# Binder Study Guide: A DUF4154 Domain-Containing Protein from Vibrio

The target is a DUF4154 domain-containing protein from Vibrio, and the binder is a small protein of 67 residues.

Target sequence: MVKRFEKTSAFKYGLALWALLSATLAFAQYDDADLKAVYLYRFALLADWMNTGEPIAPIEYCVSESDTVSEHLKRIVARKPKLSRYFNLSSDVTPSACHILYVPNATQTQIEALKEAFPHSLLIGNGEEFVFMGGMVAFVKVNNRIRPMVSRGHVAPTGVQLRAQLLSISILAEDEGEP

Starting binder sequence: QKISEEEFNELLNFIADAFKNGEEPDGKALLEEFLKERDIPEEDYEYYRPKFREGLRKVVIRQVLRQ

Predicted starting complex, target first:
Amino acid sequence: MVKRFEKTSAFKYGLALWALLSATLAFAQYDDADLKAVYLYRFALLADWMNTGEPIAPIEYCVSESDTVSEHLKRIVARKPKLSRYFNLSSDVTPSACHILYVPNATQTQIEALKEAFPHSLLIGNGEEFVFMGGMVAFVKVNNRIRPMVSRGHVAPTGVQLRAQLLSISILAEDEGEP
Amino acid sequence: QKISEEEFNELLNFIADAFKNGEEPDGKALLEEFLKERDIPEEDYEYYRPKFREGLRKVVIRQVLRQ
């Protein structure tokens, strides 16, 4: 009886320790999607639409599809519902400004069409190829860290002004001669 | 003279089709030519620009982005 009771107690503590270790290991994993969503939210705080003719508030965050990044962004935006709006472009609701327009899987044709339809939006995607296709901002990975890559040449026609704080954390793309 | 919703939709669908064909239509220029062809005075262009932008956003989202 004593041997079984002690064995049962050690088993419970072993399971609890294993669960704690598993939770800490999962928590230590870097989540790029959370970081991208925080960047998307903050880009509108580090940019200025005053000279575009678009309303400067509420800020409109538009996404082309439901992915992990867009779901995180939706939750962040919902915390400040008077200051910002979230739109999924797959819905029937058409936003007016789309100050931030996250289109991670857009083709070059789609980027050009969106630039025509939303001439004052910051188009944001993934990988440096997105910028080479005409996008304004792309998330890239440098030394295992997510950083924005910004094309100032692609931003300039929008009339959006980027604050120095955004530029200081960004990689600046070459606009001409850079495929 | 007033422009019908159908005439406006024809212009918008033409632009969406051009994008789908890999072209790069100039929507602003196409609107201005469309209005000029219909004898709309230039002082009235600002009435049509927001309507055109709203319509263009709808057709680009529905026909080009969503595929």
């Amino acid at each position: 009886m004593v041997k079984r009771f002690e064995k049962t107690s050690a088993f419970k503590y072993g399971l609890a320790l294993w669960a704690l270790l598993s939770a800490t290991l999962a928590f230590a994993q870097y989540d790029d999607a959370d970081l991208k969503a925080v960047y998307l939210y903050r880009f509108a705080l580090l940019a200025d639409w005053m000279n575009t003719g678009e309303p400067i508030a509420p800020i409109e965050y538009c996404v082309s599809e439901s992915d992990t990044v867009s779901e995180h962004l939706k939750r962040i935006v919902a915390r400040k519902p008077k200051l910002s709006r979230y739109f999924n472009l797959s819905s029937d609701v058409t936003p007016s400004a789309c100050h931030i327009l996250y289109v991670p899987n857009a083709t070059q044709t789609q980027i050009e069409a969106l630039k025509e339809a939303f001439p004052h939006s910051l188009l944001i995607g993934n990988g440096e190829e997105f910028v080479f296709m005409g996008g304004m901002v792309a998330f890239v990975k440098v030394n295992n860290r997510i950083r924005p890559m910004v094309s100032r040449g692609h931003v300039a026609p929008t009339g959006v002004q980027l604050r120095a704080q955004l530029l200081s954390i960004s990689i600046l793309a070459e606009d001409e001669g850079e495929p | 003279q007033k422009i019908s919703e159908e005439e406006f939709n024809e212009l918008l669908n033409f632009i969406a089709d051009a994008f789908k064909n890999g072209e790069e239509p100039d929507g602003k220029a196409l609107l201005e030519e469309f209005l000029k062809e219909r004898d709309i005075p230039e002082e009235d262009y600002e009435y049509y620009r927001p309507k055109f932008r709203e319509g263009l956003r709808k057709v680009v989202i529905r026909q080009v982005l969503r595929q």

Nothing here has been measured in a lab: the structures are computed, and each verdict on a substitution rests on how a structure prediction model rates the interface.

## Candidate 1

Weaker or stronger: the starting design, which is the current lead, with Phe19Leu + Arg53Ala + Leu56Ala + Arg66Phe?

Prediction: Weaker, by a wide margin. In the lead, binder Phe19 on the first helix packs against target Glu112, Ala113 and Glu116; Leu19 keeps only Ala113. On the third helix, Leu56 goes from packing on target Glu116 and Ala117 to a faint touch on Ala117, probably because alanine is so much smaller. Phe66 gains packing on target Ser64 and Leu89 but gives up Arg66's hydrogen bonds to the target backbone. Arg57, though unchanged, loses its salt bridge with target Glu54. The starting design stays in the lead.

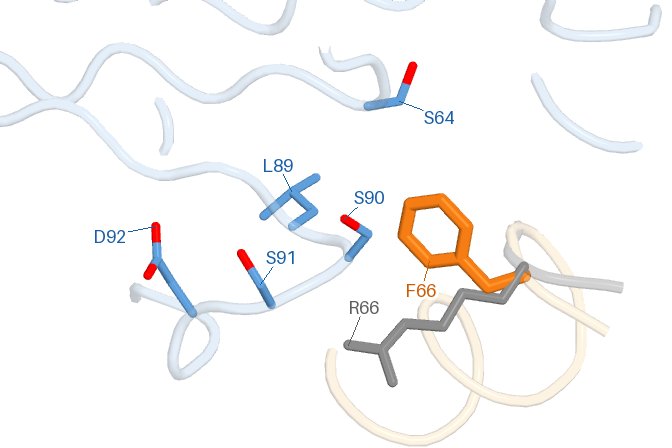
Close-up of Arg66Phe, with the old side chain gray, the new one orange and target residues Ser64, Leu89, Ser90, Ser91 and Asp92 blue. Dashes in these pictures mark polar contacts in a single prediction; some don't hold up in repeat predictions, and the text doesn't count them.

## Candidate 2

Rate Leu56Phe + Ile61Met + Arg66Ser + Gln67Ile: helps, hurts, or neutral?

Prediction: Hurts, and badly. The model cannot place this binder with confidence, so its new contacts are unreadable. At stake are Leu56's packing on target Glu116 and Ala117, Ile61's packing on target Leu89 and Phe118, and the hydrogen bonds from Arg66, in the tail, to the backbone of target Leu89, Ser90 and Ser91. Serine is much shorter than arginine and may not reach those partners. Gln67 has no steady target contact to lose. The lead is unchanged.

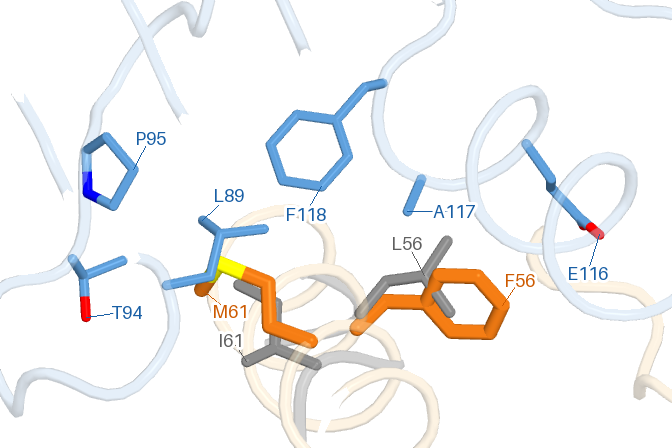
Close-up of Ile61Met and Leu56Phe, with target residues Leu89, Thr94, Pro95, Glu116, Ala117 and Phe118.

## Candidate 3

What consequence does Gly22His + Asp26Glu + Lys58Phe + Arg66Leu have for the binding of the binder to the target?

Prediction: Binding becomes weaker, though the drop is not among the largest. Leu66 still packs on target Ser90, but Arg66's hydrogen bonds to the target backbone are gone, as expected of a side chain that cannot form them. Phe58 loses Lys58's packing on target Thr94, and His22 loses a slight touch on target Thr109. Glu26 keeps the negative charge of Asp26 near target Glu116. Phe19 and Leu56 also lose packing on Glu116. The starting design still leads.

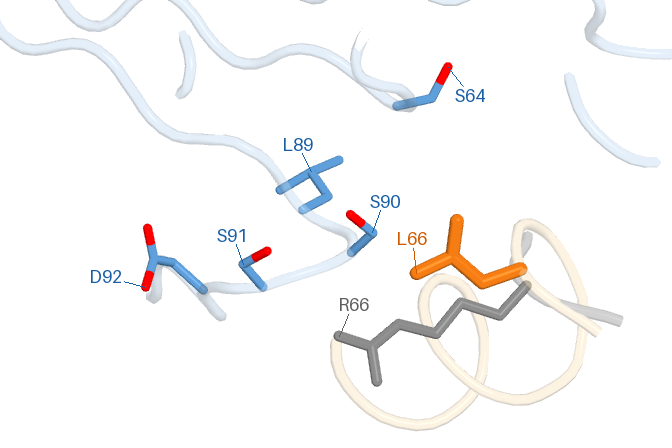
Close-up of Arg66Leu, with target residues Ser64, Leu89, Ser90, Ser91 and Asp92.

## Candidate 4

If I introduce Leu56Pro + Arg57Asp + Leu65Val + Gln67Leu, does binding go down?

Prediction: Yes, it drops sharply. No trustworthy placement emerges, so only the lead's contacts can be discussed. There, Arg57 forms a salt bridge with target Glu54, hydrogen-bonds to the backbone of target Ser96 and Ala117, and packs on Ala117 and Phe118. Leu65 packs on target Ser64, Leu89 and Leu114. Proline is a poor fit inside a helix, so Leu56Pro may disturb the third helix itself, but the four substitutions are not separated. The lead stands.

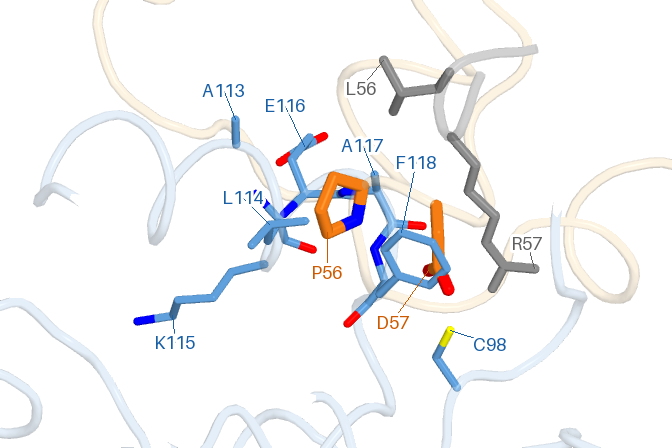
Close-up of Arg57Asp and Leu56Pro, the variant laid onto the earlier design's pose, with target residues Cys98, Ala113, Leu114, Lys115, Glu116, Ala117 and Phe118.

## Candidate 5

Weaker or stronger: the binder with Glu24Asp + Leu56Phe + Arg57Leu + Lys58Arg?

Prediction: Weaker, by a large amount. The interface can no longer be modelled with confidence. Asp24, in the loop before the second helix, keeps the negative charge that Glu24 holds near target Glu112, and Arg58 keeps the positive charge of Lys58. Arg57Leu is the sharper change in chemistry: leucine has no charge with which to hold target Glu54, a likely contributor to the loss. The starting design remains the current lead.

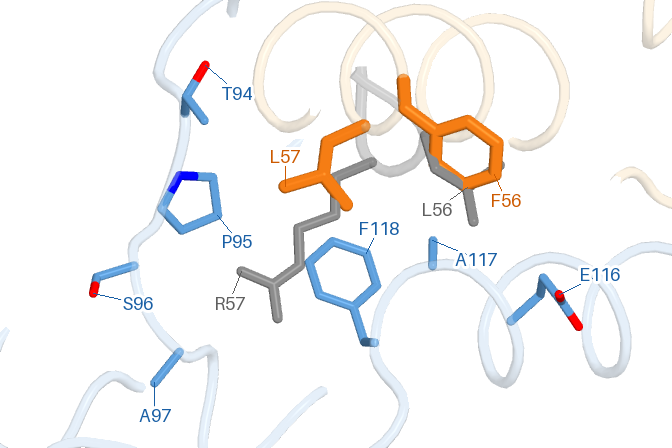
Close-up of Arg57Leu and Leu56Phe, with target residues Thr94, Pro95, Ser96, Ala97, Glu116, Ala117 and Phe118.

## Candidate 6

Rate Phe19Tyr + Lys28Ile + Val60Leu + Leu65Phe: helps, hurts, or neutral?

Prediction: Hurts, with a large predicted loss. In the lead, Val60 packs on target Ala113, Leu114 and Ala117, while Leu65 packs nearby on Ser64, Leu89 and Leu114. Both replacements are larger, and they may crowd a surface that is already filled. Lys28, on the second helix, makes only slight contact with target Glu116. The binder's new position is too uncertain to show which substitution matters most. The lead does not change.

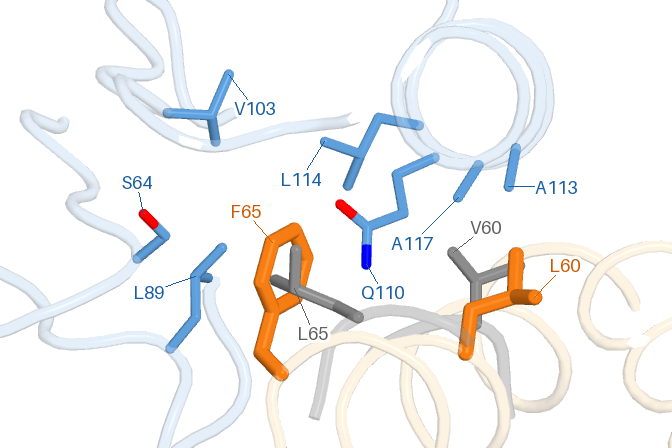
Close-up of Leu65Phe and Val60Leu, with target residues Ser64, Leu89, Val103, Gln110, Ala113, Leu114 and Ala117.

## Candidate 7

What consequence does Gly27Tyr + Arg57Met + Ile61Tyr + Leu65Ile have for the binding of the binder to the target?

Prediction: Binding becomes much weaker. Gly27 opens the second helix and makes a hydrogen bond from its own backbone to target Glu116. Tyrosine puts a large ring where glycine has no side chain, which may spoil that close approach. Arg57, Ile61 and Leu65 are all contact residues too, so the blame cannot be divided, and the model offers no reliable pose to help. The starting design keeps the lead.

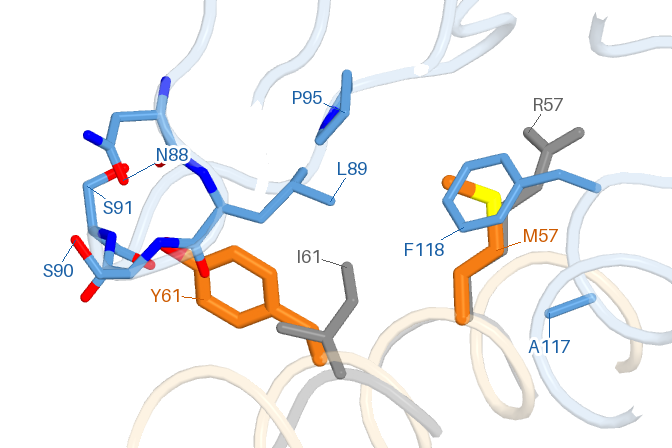
Close-up of Arg57Met and Ile61Tyr, the variant laid onto the earlier design's pose, with target residues Asn88, Leu89, Ser90, Ser91, Pro95, Ala117 and Phe118.

## Candidate 8

If I introduce Asp26Leu + Lys28Leu + Val64Tyr + Arg66Lys, does binding go down?

Prediction: Yes, and by a lot. Asp26Leu removes a negative charge sitting close to target Glu116, yet the set as a whole fails. Val64, late in the third helix, packs on target Gln110 and Ala113 and makes a backbone hydrogen bond to Gln110; tyrosine is far bulkier and may not fit there. Lys66 keeps a positive charge, but whether it keeps Arg66's hydrogen bonds is unknown, since the predicted pose is unreliable. The lead holds.

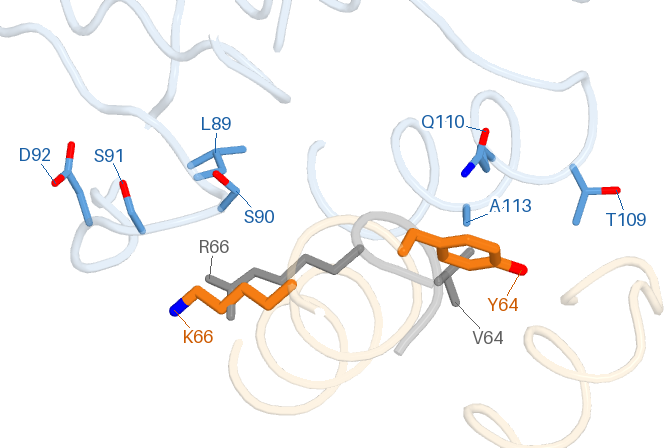
Close-up of Arg66Lys and Val64Tyr, with target residues Leu89, Ser90, Ser91, Asp92, Thr109, Gln110 and Ala113.

## Candidate 9

Weaker or stronger: the binder with Phe19Tyr + Arg53Ile + Leu56Arg + Gln67Arg?

Prediction: Weaker, again by a wide margin, even though this interface can be read. Arg56 keeps Leu56's packing on target Glu116 and Ala117 and adds a salt bridge with Glu116, as opposite charges allow. Lys58 gains a hydrogen bond to target Thr94, and Arg67 lightly meets Gln110. Against that, Tyr19 is left with a glancing contact on Ala113, Ile53 has no steady contact, and Gly27 loses its backbone hydrogen bond to Glu116. These contacts do not fully explain so large a drop. The lead is retained.

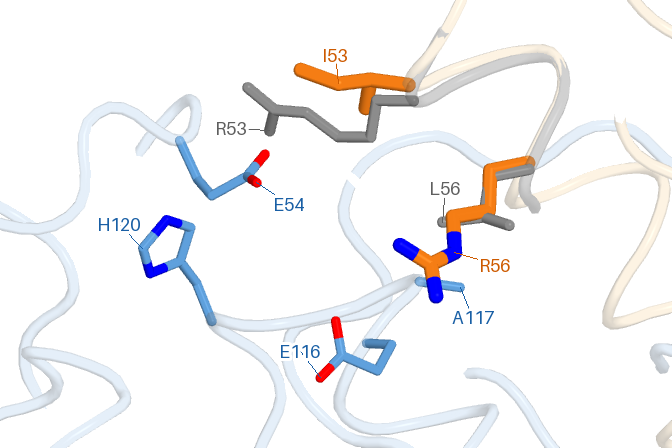
Close-up of Leu56Arg and Arg53Ile, with target residues Glu54, Glu116, Ala117 and His120.

## Candidate 10

Rate Leu56Met + Arg57Trp + Val60Leu + Val64Asn: helps, hurts, or neutral?

Prediction: Hurts severely. All four positions lie on the third helix, and all four touch the target in the lead. Val64Asn puts a polar side chain where valine packs on target Ala113, a plausible mismatch. Arg57Trp also removes the charge that pairs with target Glu54. With every change made at once and no dependable pose, no single cause can be named. The starting design still leads.

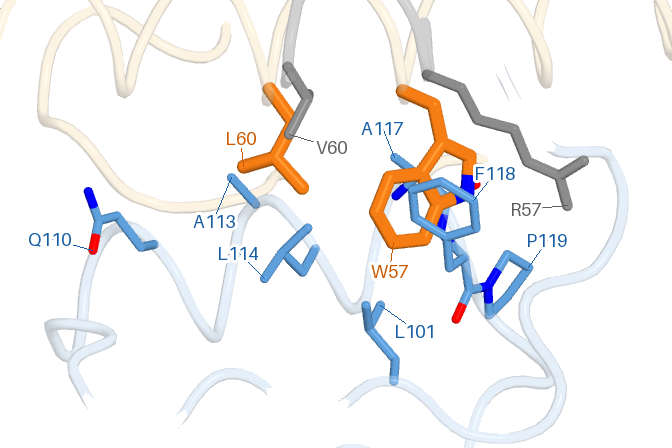
Close-up of Arg57Trp and Val60Leu, the variant laid onto the earlier design's pose, with target residues Leu101, Gln110, Ala113, Leu114, Ala117, Phe118 and Pro119.

## Candidate 11

What consequence does Lys58Thr + Val60Phe + Ile61Val + Gln67Asp have for the binding of the binder to the target?

Prediction: Binding becomes far weaker. Val60 and Ile61 are neighbors on the third helix: the first packs on target Ala113, Leu114 and Ala117, the second on Leu89 and Phe118. One side chain grows and the other shrinks, so the fit on both patches may suffer. Lys58 also leaves its place against target Thr94. The modelled position is too doubtful to check any of this. The lead is unaltered.

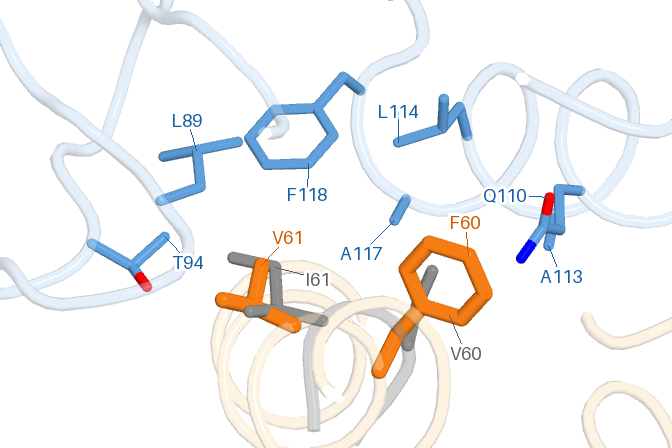
Close-up of Val60Phe and Ile61Val, with target residues Leu89, Thr94, Gln110, Ala113, Leu114, Ala117 and Phe118.

## Candidate 12

If I introduce Lys28Arg + Arg53Asn + Leu56Trp + Arg57Gln, does binding go down?

Prediction: Yes, it falls steeply. Arg53Asn and Arg57Gln strip two positive charges from the third helix, and Arg57 is the partner of target Glu54, so lost charge pairing is a reasonable suspect. Arg53 itself only grazes target Ala117 and His120 in this lead. Lys28Arg preserves charge, while Leu56Trp swaps in a much larger side chain. The new interface is not resolved with confidence, and the starting design stays ahead.

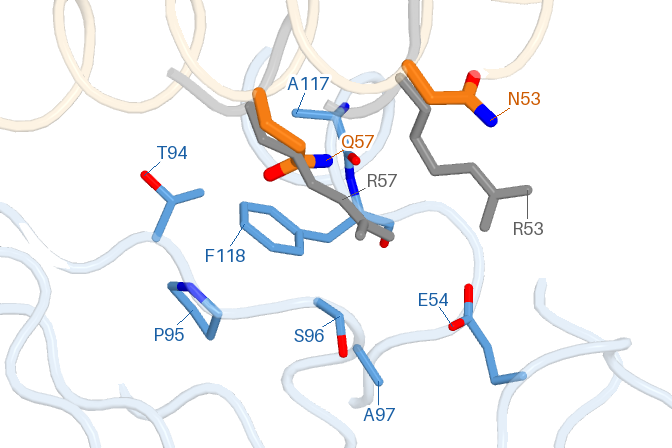
Close-up of Arg57Gln and Arg53Asn, the variant laid onto the earlier design's pose, with target residues Glu54, Thr94, Pro95, Ser96, Ala97, Ala117 and Phe118.

## Candidate 13

Weaker or stronger: the binder with Glu24Val + Lys28Arg + Arg57Asn + Arg66Lys?

Prediction: Weaker, and strongly so. Glu24Val takes a negative charge away from target Glu112, which sounds favorable, but it arrives with three other substitutions. Asn57 is shorter than arginine and uncharged, so it probably cannot replace the salt bridge with target Glu54. Lys28Arg and Arg66Lys are milder, charge-keeping changes. The placement is uncertain, so the effect of Val24 cannot be judged here. The lead remains the starting design.

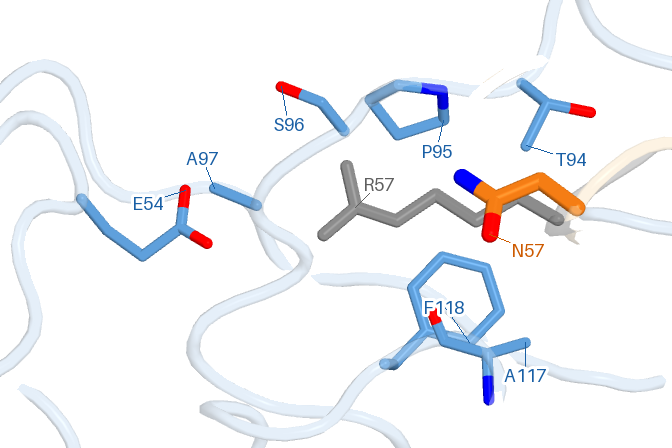
Close-up of Arg57Asn, with target residues Glu54, Thr94, Pro95, Ser96, Ala97, Ala117 and Phe118.

## Candidate 14

Rate Asn9Gln + Glu24Val + Asp26Lys + Arg57Lys: helps, hurts, or neutral?

Prediction: Helps. Val24 now packs on target Thr109, Glu112 and Ala113, and Lys26 forms a salt bridge with target Glu116. Replacing two acidic side chains beside acidic target residues likely eases repulsion. Lys57 gives up the salt bridge with Glu54 but packs on target Thr94 and Phe118 and hydrogen-bonds to the backbone of Pro95 and Ser96. Position 9 has no steady contact before or after. The gain belongs to the set, and all four substitutions carry forward in the new current lead.

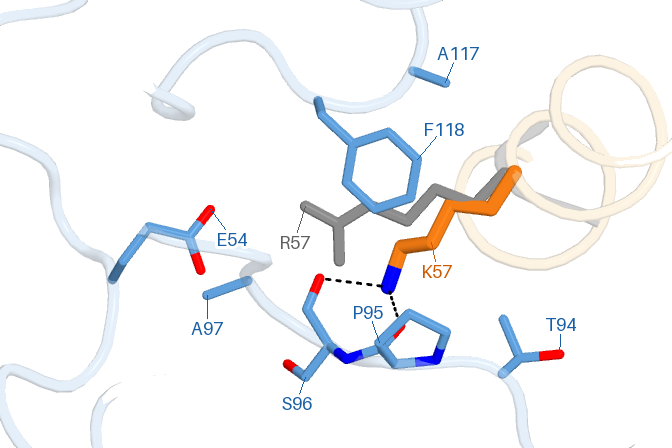
Close-up of Arg57Lys, with target residues Glu54, Thr94, Pro95, Ser96, Ala97, Ala117 and Phe118.

## Candidate 15

What consequence does Lys26Gln + Leu56Lys + Gln63Tyr + Leu65Phe have for the binding of the binder to the target?

Prediction: Binding becomes weaker than in the new lead. Some contacts improve: Lys56 adds a salt bridge with target Glu116, Tyr63 packs on Thr109, Gln110 and Ala113, and Phe65 reaches Ser64, Leu89, Val103 and Leu114. Others go: uncharged Gln26 cannot keep Lys26's salt bridge with Glu116, and Arg53 loses one with Glu54. The tally does not clearly explain the result. Candidate 14 stays in the lead.

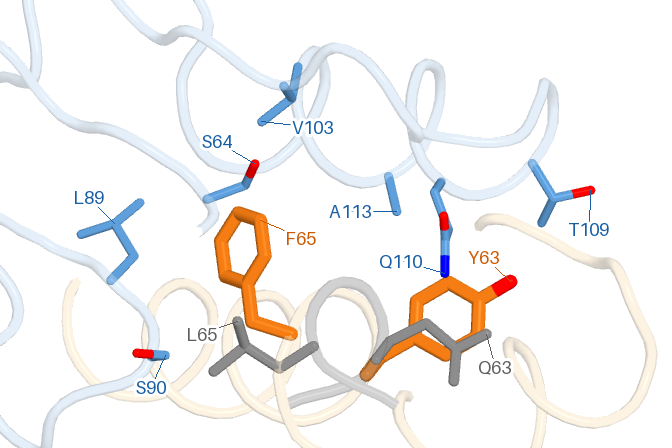
Close-up of Leu65Phe and Gln63Tyr, with target residues Ser64, Leu89, Ser90, Val103, Thr109, Gln110 and Ala113.

## Candidate 16

If I introduce Gly22Thr + Val24Glu + Gly27Asn + Leu65Pro, does binding go down?

Prediction: Yes, it plunges. Val24Glu undoes a substitution carried in the lead, replacing packing on target Thr109, Glu112 and Ala113 with a negative charge that Glu112 probably repels. Gly27Asn alters the residue whose backbone bonds to target Glu116, and Leu65Pro alters one that packs on Leu89 and Ser90. No confident arrangement comes out of the model, so their shares stay unknown. Candidate 14 still leads.

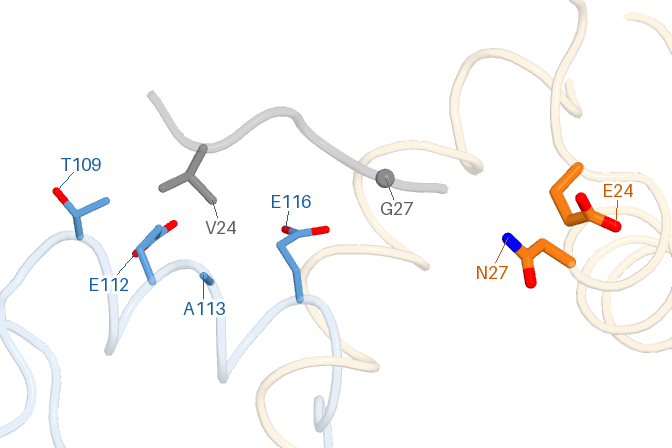
Close-up of Val24Glu and Gly27Asn, the variant laid onto the earlier design's pose, with target residues Thr109, Glu112, Ala113 and Glu116.

## Candidate 17

Weaker or stronger: the binder with Arg53Trp + Lys58Asn + Ile61Tyr + Leu65Phe?

Prediction: Weaker, by a large margin. In the current lead, Arg53 holds a salt bridge with target Glu54 and a hydrogen bond to the backbone of Ser96. Tryptophan carries no charge, so that salt bridge is presumably lost. Lys58, Ile61 and Leu65 also touch the target in the lead, and the pose is too unsure to show what replaces them. Candidate 14 is not displaced.

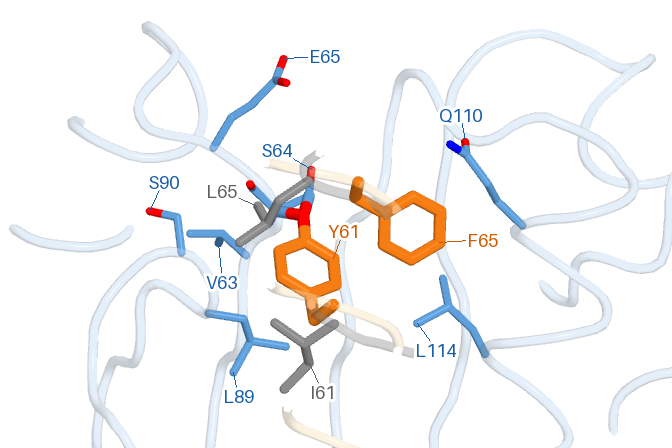
Close-up of Ile61Tyr and Leu65Phe, with target residues Val63, Ser64, Glu65, Leu89, Ser90, Gln110 and Leu114.

## Candidate 18

Rate Gly27Ser + Glu32Leu + Lys58Ile + Gln63Val: helps, hurts, or neutral?

Prediction: Helps. Ser27 keeps the backbone hydrogen bond to target Glu116, consistent with serine being small. Ile58 still packs on target Thr94. Val63 loses Gln63's backbone hydrogen bond to target Gln110, but Val64 gains one to the same residue, and Lys57 now packs on Ala117. Position 32 has no steady contact either way. The contacts mostly shift rather than grow, so they explain the gain only in part. All four substitutions are carried into the new lead.

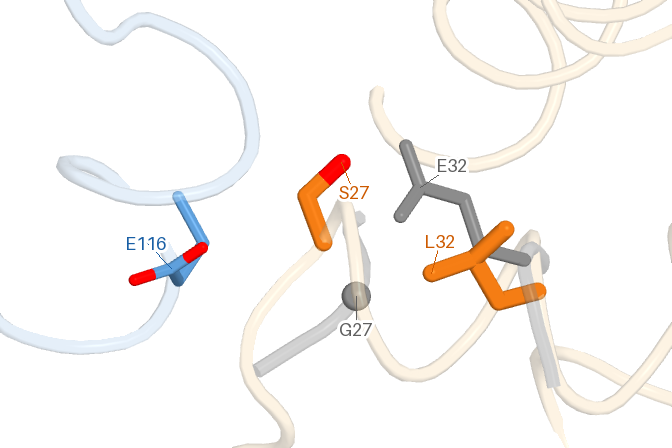
Close-up of Gly27Ser and Glu32Leu, with target residue Glu116.

## The Final Design

Candidate 18 is the overall best, with a confidently predicted interface. It combines Asn9Gln, Glu24Val, Asp26Lys, Gly27Ser, Glu32Leu, Arg57Lys, Lys58Ile and Gln63Val.

Final binder sequence: QKISEEEFQELLNFIADAFKNGEVPKSKALLLEFLKERDIPEEDYEYYRPKFREGLKIVVIRVVLRQ

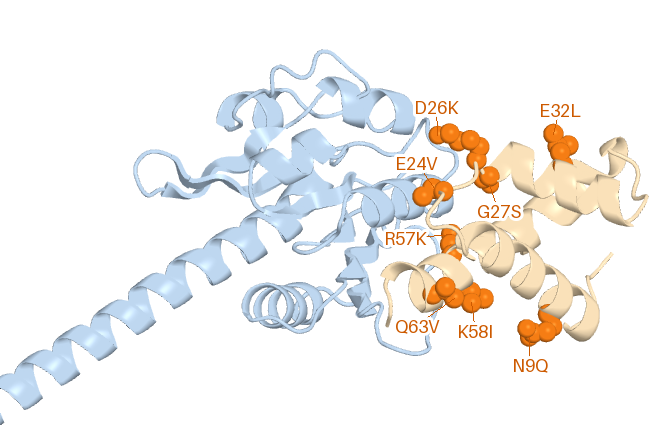
The whole final complex, with the target pale blue, the binder pale orange and the side chains that differ from the start shown as orange spheres.

## What This Target Wants from a Binder

The predictions favor a third helix with a well-fitted hydrophobic face: Leu56, Val60, Ile61, Val64 and Leu65, set against target residues such as Leu89, Ala113, Leu114, Ala117 and Phe118. Every replacement tried at these five positions, larger, smaller or polar, sits in a losing candidate. A positive charge at 56 gains a salt bridge with target Glu116, yet both candidates carrying one lose.

They also favor matching the target's acidic residues. Lys26 pairs with Glu116 and Arg53 with Glu54, while Val24 packs beside Glu112 without adding negative charge. Position 57 seems to want a positive side chain: the lead carries first arginine, then lysine, and every other choice there loses. Position 58 is more tolerant, since lysine and isoleucine both serve, and position 27 appears to want something small. Phe19 and Arg66 are best kept, as every candidate that changes them loses, although Arg66 is not among the final design's main contacts.

What to avoid, on this evidence, is acidic side chains at 24 and 26, bulk at 27, proline in the third helix and loss of charge at 53 or 57. These lessons stay tentative, because every candidate changes four positions at once and no substitution is tested alone.